A binder at this site on an ABM domain-containing protein faced a mixed chemical problem. It had to cover leucines and aromatic rings spread over helices and strands while accommodating the acidic and basic side chains among them. All structures and binding changes described here came from computer predictions of the interface, with nothing measured.

Target sequence: MIVRIAELEIDPDQIEAYGALLSEEIEASMRLEPGVIFLYALSVKGSRDKVRVIEGYADQAAYEAHLTTPHFLNYKTQTADMVRSLRLIETDPISLNAKNQI

Starting nanobody (VHH): QVQLQESGGGLVQAGGSLRLSCTTSGFPFEYLEMSWFRQAPGEEREFVGAIGLGSRWTDYADSVKGRFTISRDNAKNTFYLQMNSLKTEDTAVYYCAAAVWPDYRRASQVKYWGQGTQVTVSS

A model of the two together, with the target as the first chain:
């Protein structure tokens, strides 16, 4: 399993539009891509322009396939002028647990 | 596969200017985020700057900020690095790098590299 953290800074004037587009991309990814295991999108409390996405993929092939899907590419182009910064953090998972109610 | 080709390197006097180009093919250019890196002899590849898909997103290493400008021309599938006020410490091989979803400051996350173009700044 591949787990990555995306750290984004979003144009403060476009936070609601960005959130809607991100939510649409996440919903499509979870529905259409069996290799996308989880996507959690969060904003830092008190700093709505600071977004964190915790991404889980079955393997490298699933991750690479995700990057070429129409729903991901549409999100990328429609949010291009909303994103001020992006960092992608590779991780080594220590423990991955969730209850079914998420 | 994305293919990247740099051009525009050469010899220039300190205080001079150069413009590097990076042409791309093999993947829709409009989805590519791009970085410039450089490598001096005996050193690791060093981040120079990056440009996202949109006009608002650029980032630069502190050592080049204010002197270098990255731009893109989607009609020509080309990225540019305008280098002004060049210093001898800017001497390096310059690489363009591209990815769809990168940590653009980290060479280890770069999917596609160009072959590099030599920039030599003489005193």
């Amino acid at each position: 399993m591949i787990v990555r953290i995306a750290e984004l800074e979003i144009d403060p004037d476009q936070i609601e539009a960005y959130g809607a587009l991100l939510s649409e991309e996440i919903e499509a990814s979870m529905r259409l891509e069996p290799g996308v295991i989880f996507l959690y999108a969060l904003s830092v409390k008190g700093s709505r322009d600071k977004v964190r996405v915790i991404e889980g993929y079955a393997d490298q092939a699933a991750y690479e396939a995700h990057l070429t899907t129409p729903h991901f590419l549409n999100y990328k182009t429609q949010t291009a002028d909303m994103v001020r910064s992006l960092r992608l953090i590779e991780t080594d998972p220590i423990s991955l647990n969730a209850k079914n109610q998420i | 596969q994305v293919q990247l080709q740099e051009s525009g390197g050469g010899l220039v006097q300190a205080g001079g200017s150069l413009r590097l180009s990076c042409t791309t093919s093999g993947f829709p250019f409009e989805y590519l985020e791009m970085s410039w890196f450089r490598q001096a002899p005996g050193e690791e590849r060093e981040f120079v700057g990056a440009i996202g898909l949109g006009s608002r997103w650029t980032d630069y290493a502190d050592s080049v900020k204010g002197r270098f400008t990255i731009s893109r021309d989607n009609a020509k599938n080309t990225f540019y690095l305008q280098m002004n006020s060049l210093k001898t410490e800017d001497t390096a091989v310059y690489y363009c790098a591209a990815a769809v979803w990168p940590d653009y400051r980290r060479a280890s996350q770069v999917k596609y590299w160009g072959q590099g173009t030599q920039v030599t700044v003489s005193s």

Numbering runs sequentially along each chain, without an antibody scheme. At the start, the nanobody's CDR3 loop set W101 among target residues Y63, L67, F72, Y75, K76, L86 and L88, with a hydrogen bond to target E55. In CDR1, E33 formed a salt bridge with target K76, while CDR2 lay near target D11 and R84. A script chose the mutations, building each mutant from the best design so far, the current lead.

## Mutant 1: Y104W

Y104W enlarged a CDR3 aromatic that rested against target L86. The mutant outperformed the starting design in silico and became the current lead. Tryptophan reached target S85 as well as L86, so its broader ring probably covered this strand better.

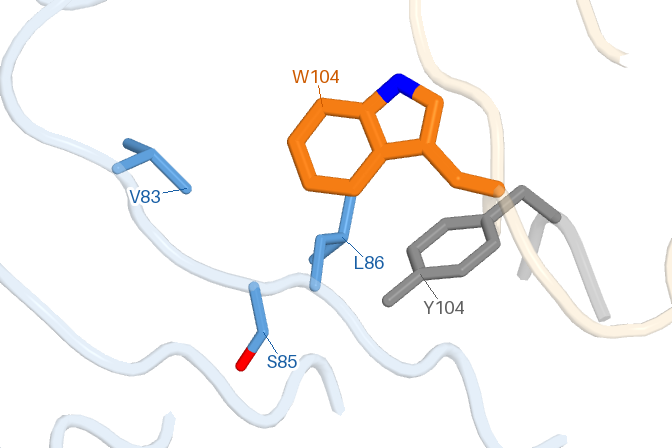
Y104W beside target V83, S85 and L86, with the old side chain gray, the new one orange and target residues blue. Only one of the repeated predictions is pictured each time, with dashes for its possible hydrogen bonds; only those that persist from model to model count as bonds in the text.

## Mutant 2: F27R, D103E, R106Y

F27R replaced a CDR1 ring touching target T68 and L73. In CDR3, D103E lengthened an acid that contacted target R87 and hydrogen-bonded to the L88 backbone, while R106Y removed a positive charge near R87.

Together they were predicted to impair binding severely and were dropped. The mutant could not be placed reliably on the target, leaving no contacts to explain the loss.

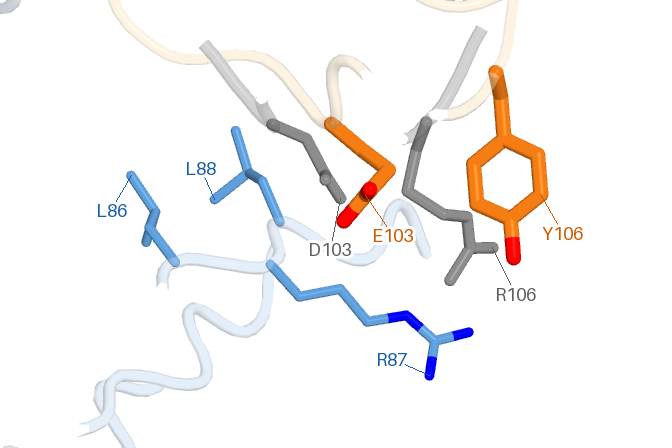
D103E and R106Y with target L86, R87 and L88.

## Mutant 3: Y31K, P102V, Y112H

Y31K changed a CDR1 tyrosine lying against target L73 and T77. In CDR3, P102V altered a proline that grazed target L86 and L88, and Y112H a residue without lasting target contact.

This mutant underperformed badly in silico, so the lead stood. Its position on the target was uncertain. Losing the ring against L73 may have hurt, but the mutations could not be separated.

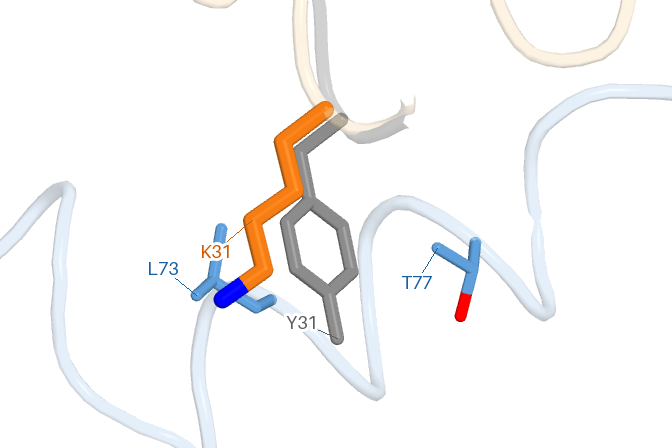
Y31K near target L73 and T77, with the mutant laid onto the earlier design's pose.

## Mutant 4: R56K, W57Y, P102A

R56K and W57Y changed CDR2 residues that by now only brushed the target, the arginine at D81 and the tryptophan at V83 and R84. P102A replaced the CDR3 proline near target L86 and L88.

The set was predicted to boost binding greatly and was carried forward. K56 formed a salt bridge with target D11, and Y57 hydrogen-bonded to the same acid while lying against V83 and R84. A102 remained peripheral, but binder W101 regained its hydrogen bond to target E55, and W104 paired backbone to backbone with target L86. Both loops seemed better seated, though no single mutation could take the credit.

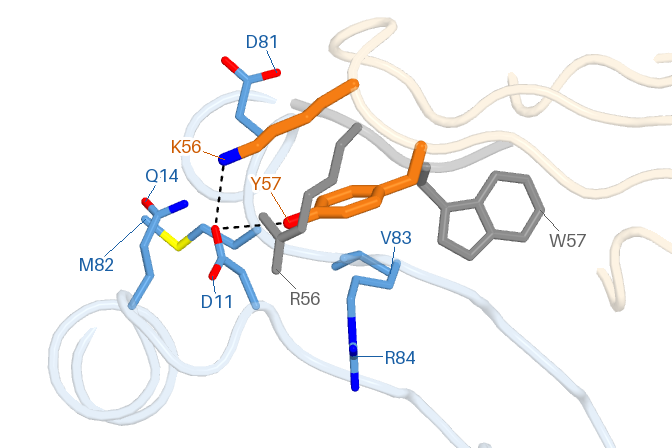
W57Y and R56K with target D11, Q14 and D81 to R84, the old binder laid onto the new pose.

## Mutant 5: D59R

D59R reversed the charge of a CDR2 residue that formed a salt bridge with target R87. It was predicted to diminish binding and was discarded. The arginine merely skimmed target R84 and S85, and binder D103 lost its hold on target L88. This basic stretch of the target probably suited an acid better.

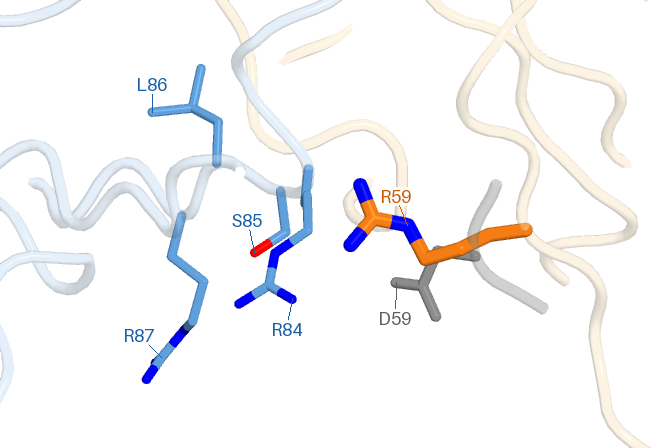
D59R alongside target R84, S85, L86 and R87.

## Mutant 6: K56R

K56R restored arginine where the CDR2 lysine paired with target D11. Predicted binding was essentially unchanged, and the lead kept lysine. Arginine preserved the salt bridge and added contact with target D81. Either cation apparently served, suggesting that mutant 4 owed its gain mainly to W57Y, P102A or both.

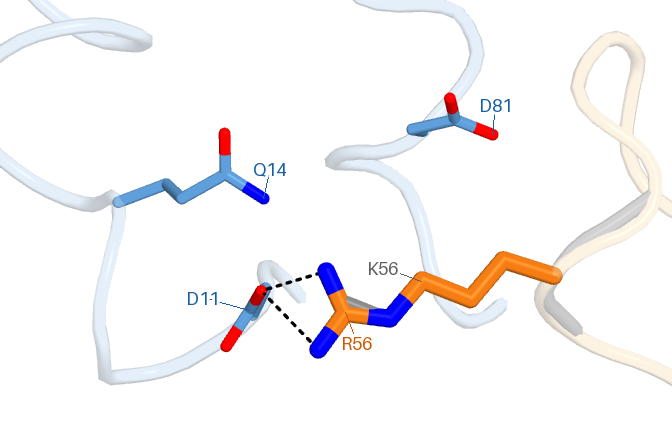
K56R with target D11, Q14 and D81.

## Mutant 7: Y57E, R106H

Y57E put an acid in place of the CDR2 tyrosine engaging target D11, V83 and R84. R106H changed a CDR3 residue in faint contact with target L88.

In silico, the pair underperformed by a wide margin and was set aside. E57 only grazed target A80 and V83, H106 found no stable partner, and binder K56 lost its salt bridge. Repulsion from target D11 and loss of the ring were plausible causes.

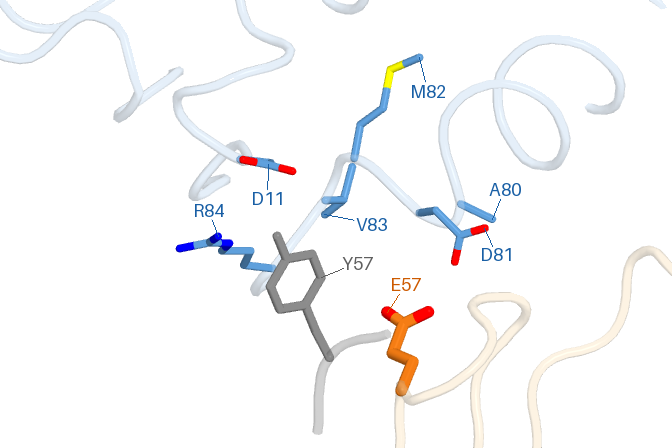
Y57E with target D11 and A80 to R84.

## Mutant 8: L32Y, V110Y

L32Y in CDR1 and V110Y in CDR3 introduced tyrosines where neither old residue consistently met the target. The pair was predicted to improve binding and joined the current lead.

Neither tyrosine made lasting target contact either. Binder V100 gained contact with target F72, while binder K111 lost a salt bridge to target E64. An indirect effect on loop shape was possible, but the contacts did not explain the gain.

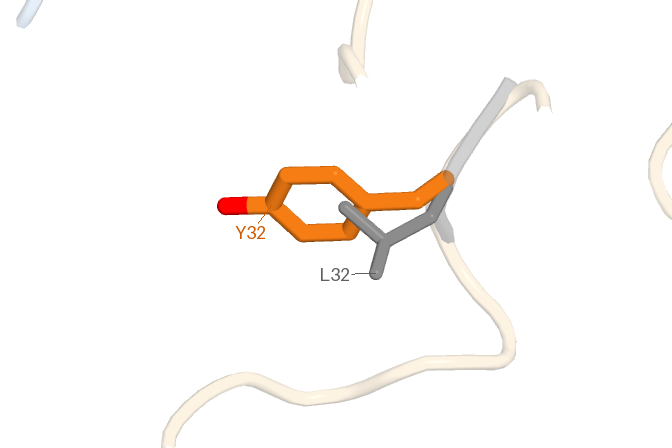
L32Y, with no target residue close enough to draw.

## Mutant 9: G54S, K56R, A102V

In CDR2, G54S added a side chain where glycine skimmed target A80 and D81, and K56R swapped the cation contacting target D11 and D81. A102V enlarged the CDR3 alanine near target L86 and L88.

The mutant roughly matched the lead in silico and was not adopted. S54 rested on target A80, R56 kept the salt bridge and bonded to the D81 backbone, and V102 stayed marginal. Binder Y57 traded its bond to target D11 for one to that same backbone, so gains and losses may have cancelled.

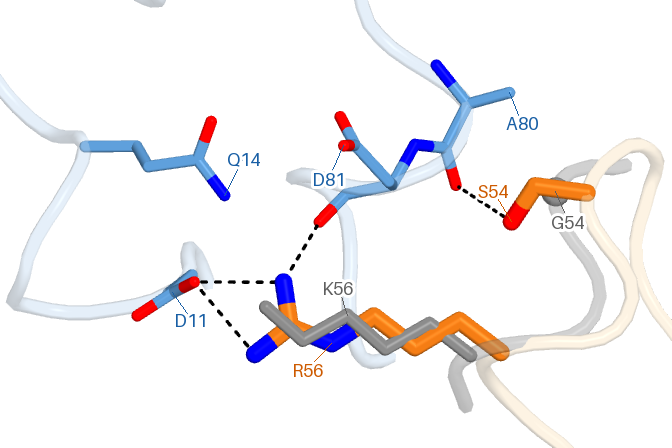
K56R and G54S with target D11, Q14, A80 and D81.

## Mutant 10: Y57W, W104Y

Y57W and W104Y restored the starting aromatics. In the lead, Y57 engaged target D11, V83 and R84, while W104 lay along target R84, S85 and L86.

The double reversal was predicted to diminish binding sharply, and the lead held. W57 scarcely reached target A80, Y104 only brushed L86, and the salt bridge to D11 disappeared. Each site seemed to need its particular ring, although their shares of the loss were not isolated.

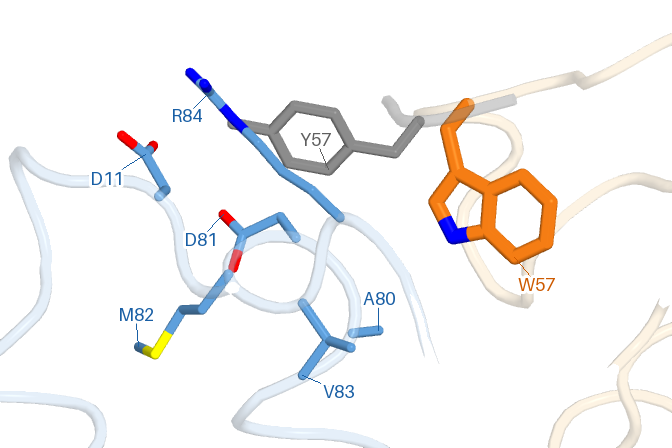
Y57W with target D11 and A80 to R84.

## Mutant 11: Q109M

Q109M replaced a CDR3 glutamine that touched target L88 and hydrogen-bonded to its backbone. This mutation alone was predicted to impair binding heavily and was rejected. Methionine contacted target L88 and E90, but lacked the amide to make that bond. The polar interaction probably mattered more than added packing.

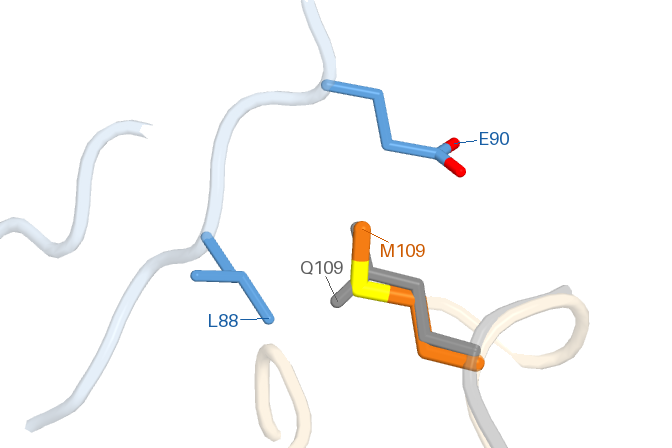
Q109M beside target L88 and E90.

## Mutant 12: Y57Q

Y57Q exchanged the CDR2 ring contacting target D11, V83 and R84 for a flexible amide. The mutant greatly underperformed in silico, so tyrosine stayed. Glutamine bonded instead to the backbone of target A80 and V83, and binder K56 lost its salt bridge. Tyrosine likely worked by combining a flat packing surface with a hydroxyl held within reach of D11.

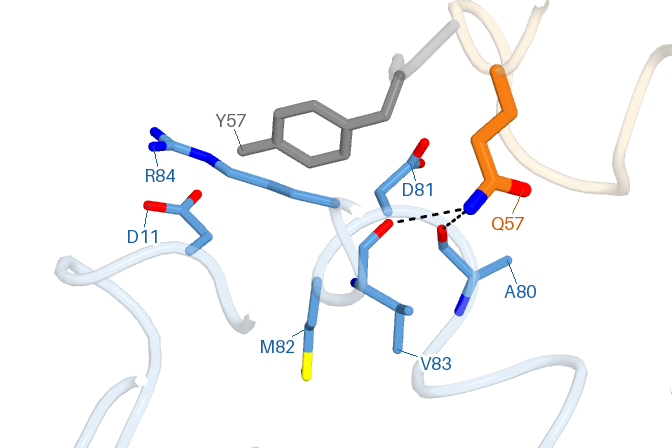
Y57Q with target D11 and A80 to R84.

## Mutant 13: G54S

G54S, this time alone, changed the CDR2 glycine close to target A80 and D81. It was predicted to diminish binding and was left out. Serine hydrogen-bonded to the A80 backbone, but binder Y57 lost packing against target D11, as did W104 against target R84 and S85. The added side chain may have nudged the binder, at a cost perhaps offset by the other mutations in mutant 9.

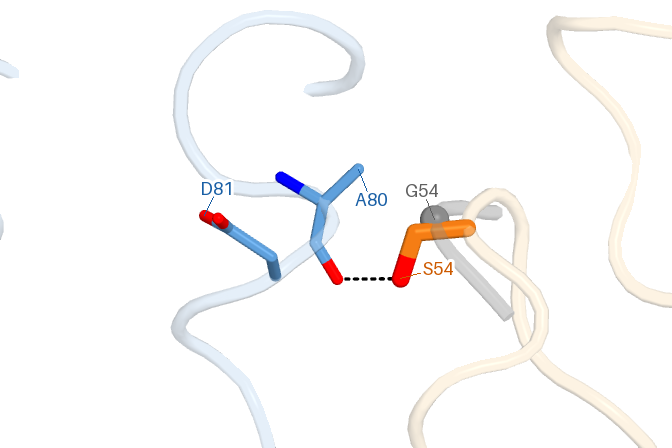
G54S next to target A80 and D81.

## Mutant 14: Y31H, D103S

Y31H shrank the CDR1 ring on target L73 and T77. D103S removed a CDR3 acid that formed a salt bridge with target R87 and a hydrogen bond with the L88 backbone.

Computed binding hardly moved, and the lead was retained. Histidine still touched L73 and hydrogen-bonded to T77, while serine preserved the backbone bond. The charge at binder position 103 therefore looked dispensable, unless the mutations offset each other.

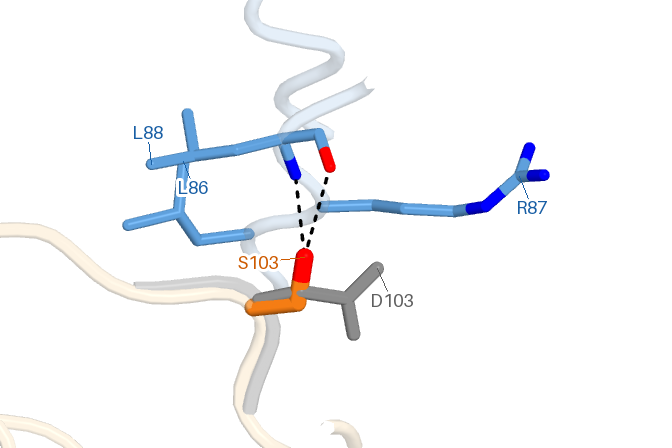
D103S with target L86, R87 and L88.

## Mutant 15: Y57E, A102W

Y57E again replaced the CDR2 tyrosine at target D11, V83 and R84, now with A102W adding bulk where CDR3 lightly met target L86 and L88. The combination was predicted to impair binding drastically and went no further. No dependable complex emerged. An acid near D11 was again a suspect, though crowding by tryptophan could have contributed.

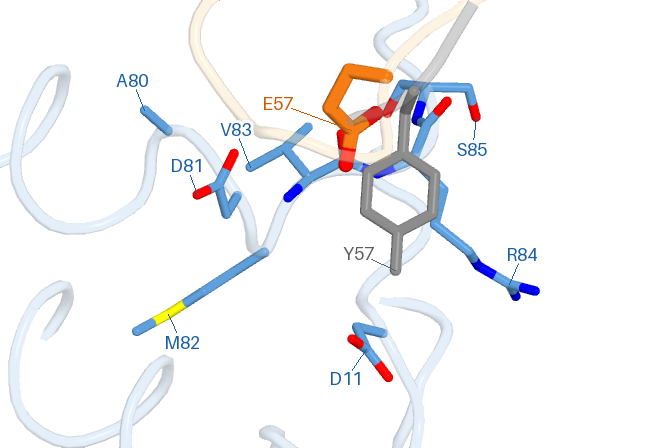
Y57E with target D11 and A80 to S85, the mutant laid onto the earlier design's pose.

## Mutant 16: V100E, R106W

V100E put a charge on a CDR3 residue that touched target F72 and bonded through its backbone to target K76. R106W changed a residue with no regular target partner.

The mutant underperformed severely in silico and was dropped. E100 kept the backbone bond but lay against target L67, while W106 remained unengaged. Binder E33 lost its salt bridge to target K76, and W101 its bond to target E55. A carboxylate in this largely hydrophobic patch probably disturbed its neighbours.

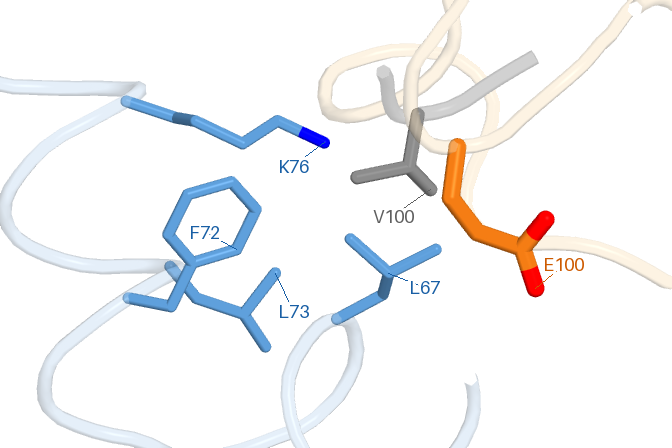
V100E among target L67, F72, L73 and K76.

## Mutant 17: G54S, R106S, Q109N

G54S revisited the CDR2 glycine near target A80 and D81. In CDR3, R106S trimmed the unengaged arginine, and Q109N shortened the amide bonded to the backbone of target L88.

These mutations were predicted to impair binding, leaving the lead in place. S54 hydrogen-bonded to target D81, S106 had no steady partner, and N109 bonded to target E90 instead of L88. Asparagine may have been too short for the original bond, although G54S had already carried a cost alone.

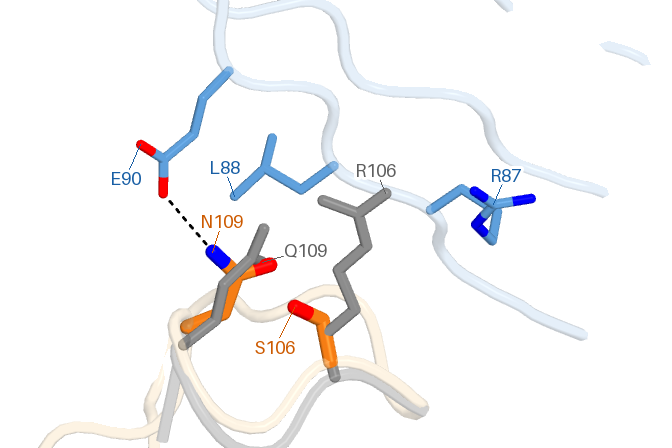
Q109N and R106S with target R87, L88 and E90.

## What this target wants from a binder

Mutant 8 was the best design overall, carrying L32Y, R56K, W57Y, P102A, Y104W and V110Y. It far outperformed the starting nanobody in silico, and its interface was predicted with confidence.

Final sequence: QVQLQESGGGLVQAGGSLRLSCTTSGFPFEYYEMSWFRQAPGEEREFVGAIGLGSKYTDYADSVKGRFTISRDNAKNTFYLQMNSLKTEDTAVYYCAAAVWADWRRASQYKYWGQGTQVTVSS

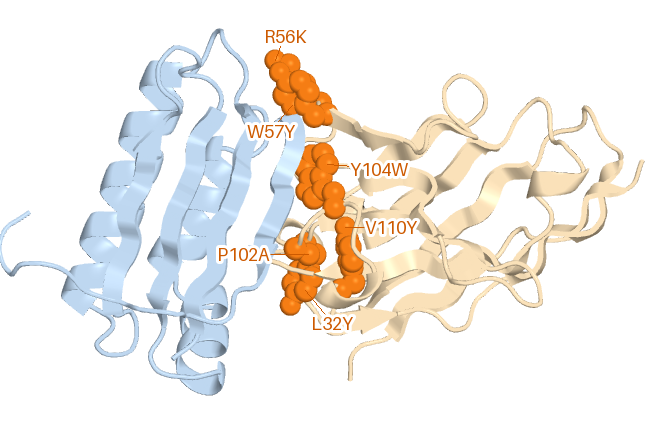
The final complex, with the target pale blue, the binder pale orange and side chains that differ from the start as orange spheres.

The predictions favored a CDR3 that combined hydrophobic coverage with hydrogen bonds to the target's backbone. Binder W101, never mutated, lay between helices and strands, with nonpolar V100 beside it. Along the target strand, the preferred arrangement had tryptophan at binder position 104 covering R84 to L86, and glutamine at 109 bonding to the L88 backbone. Aspartate or serine at 103 could bond there too.

In CDR2, the predictions favored tyrosine at 57 and either lysine or arginine at 56, both engaging target D11, together with glycine at 54 and aspartate over arginine at 59. CDR1 supplied a ring at 31 against target L73 and an acid at 33 for target K76. Binder Y32 and Y110 helped as a pair, for unclear reasons.

The changes to avoid, by these predictions, were replacing binder Y57, giving up the bond made by Q109, reversing the charge at 59 and probably placing an acid at 100. New hydrogen bonds brought no predicted benefit when they displaced these established contacts.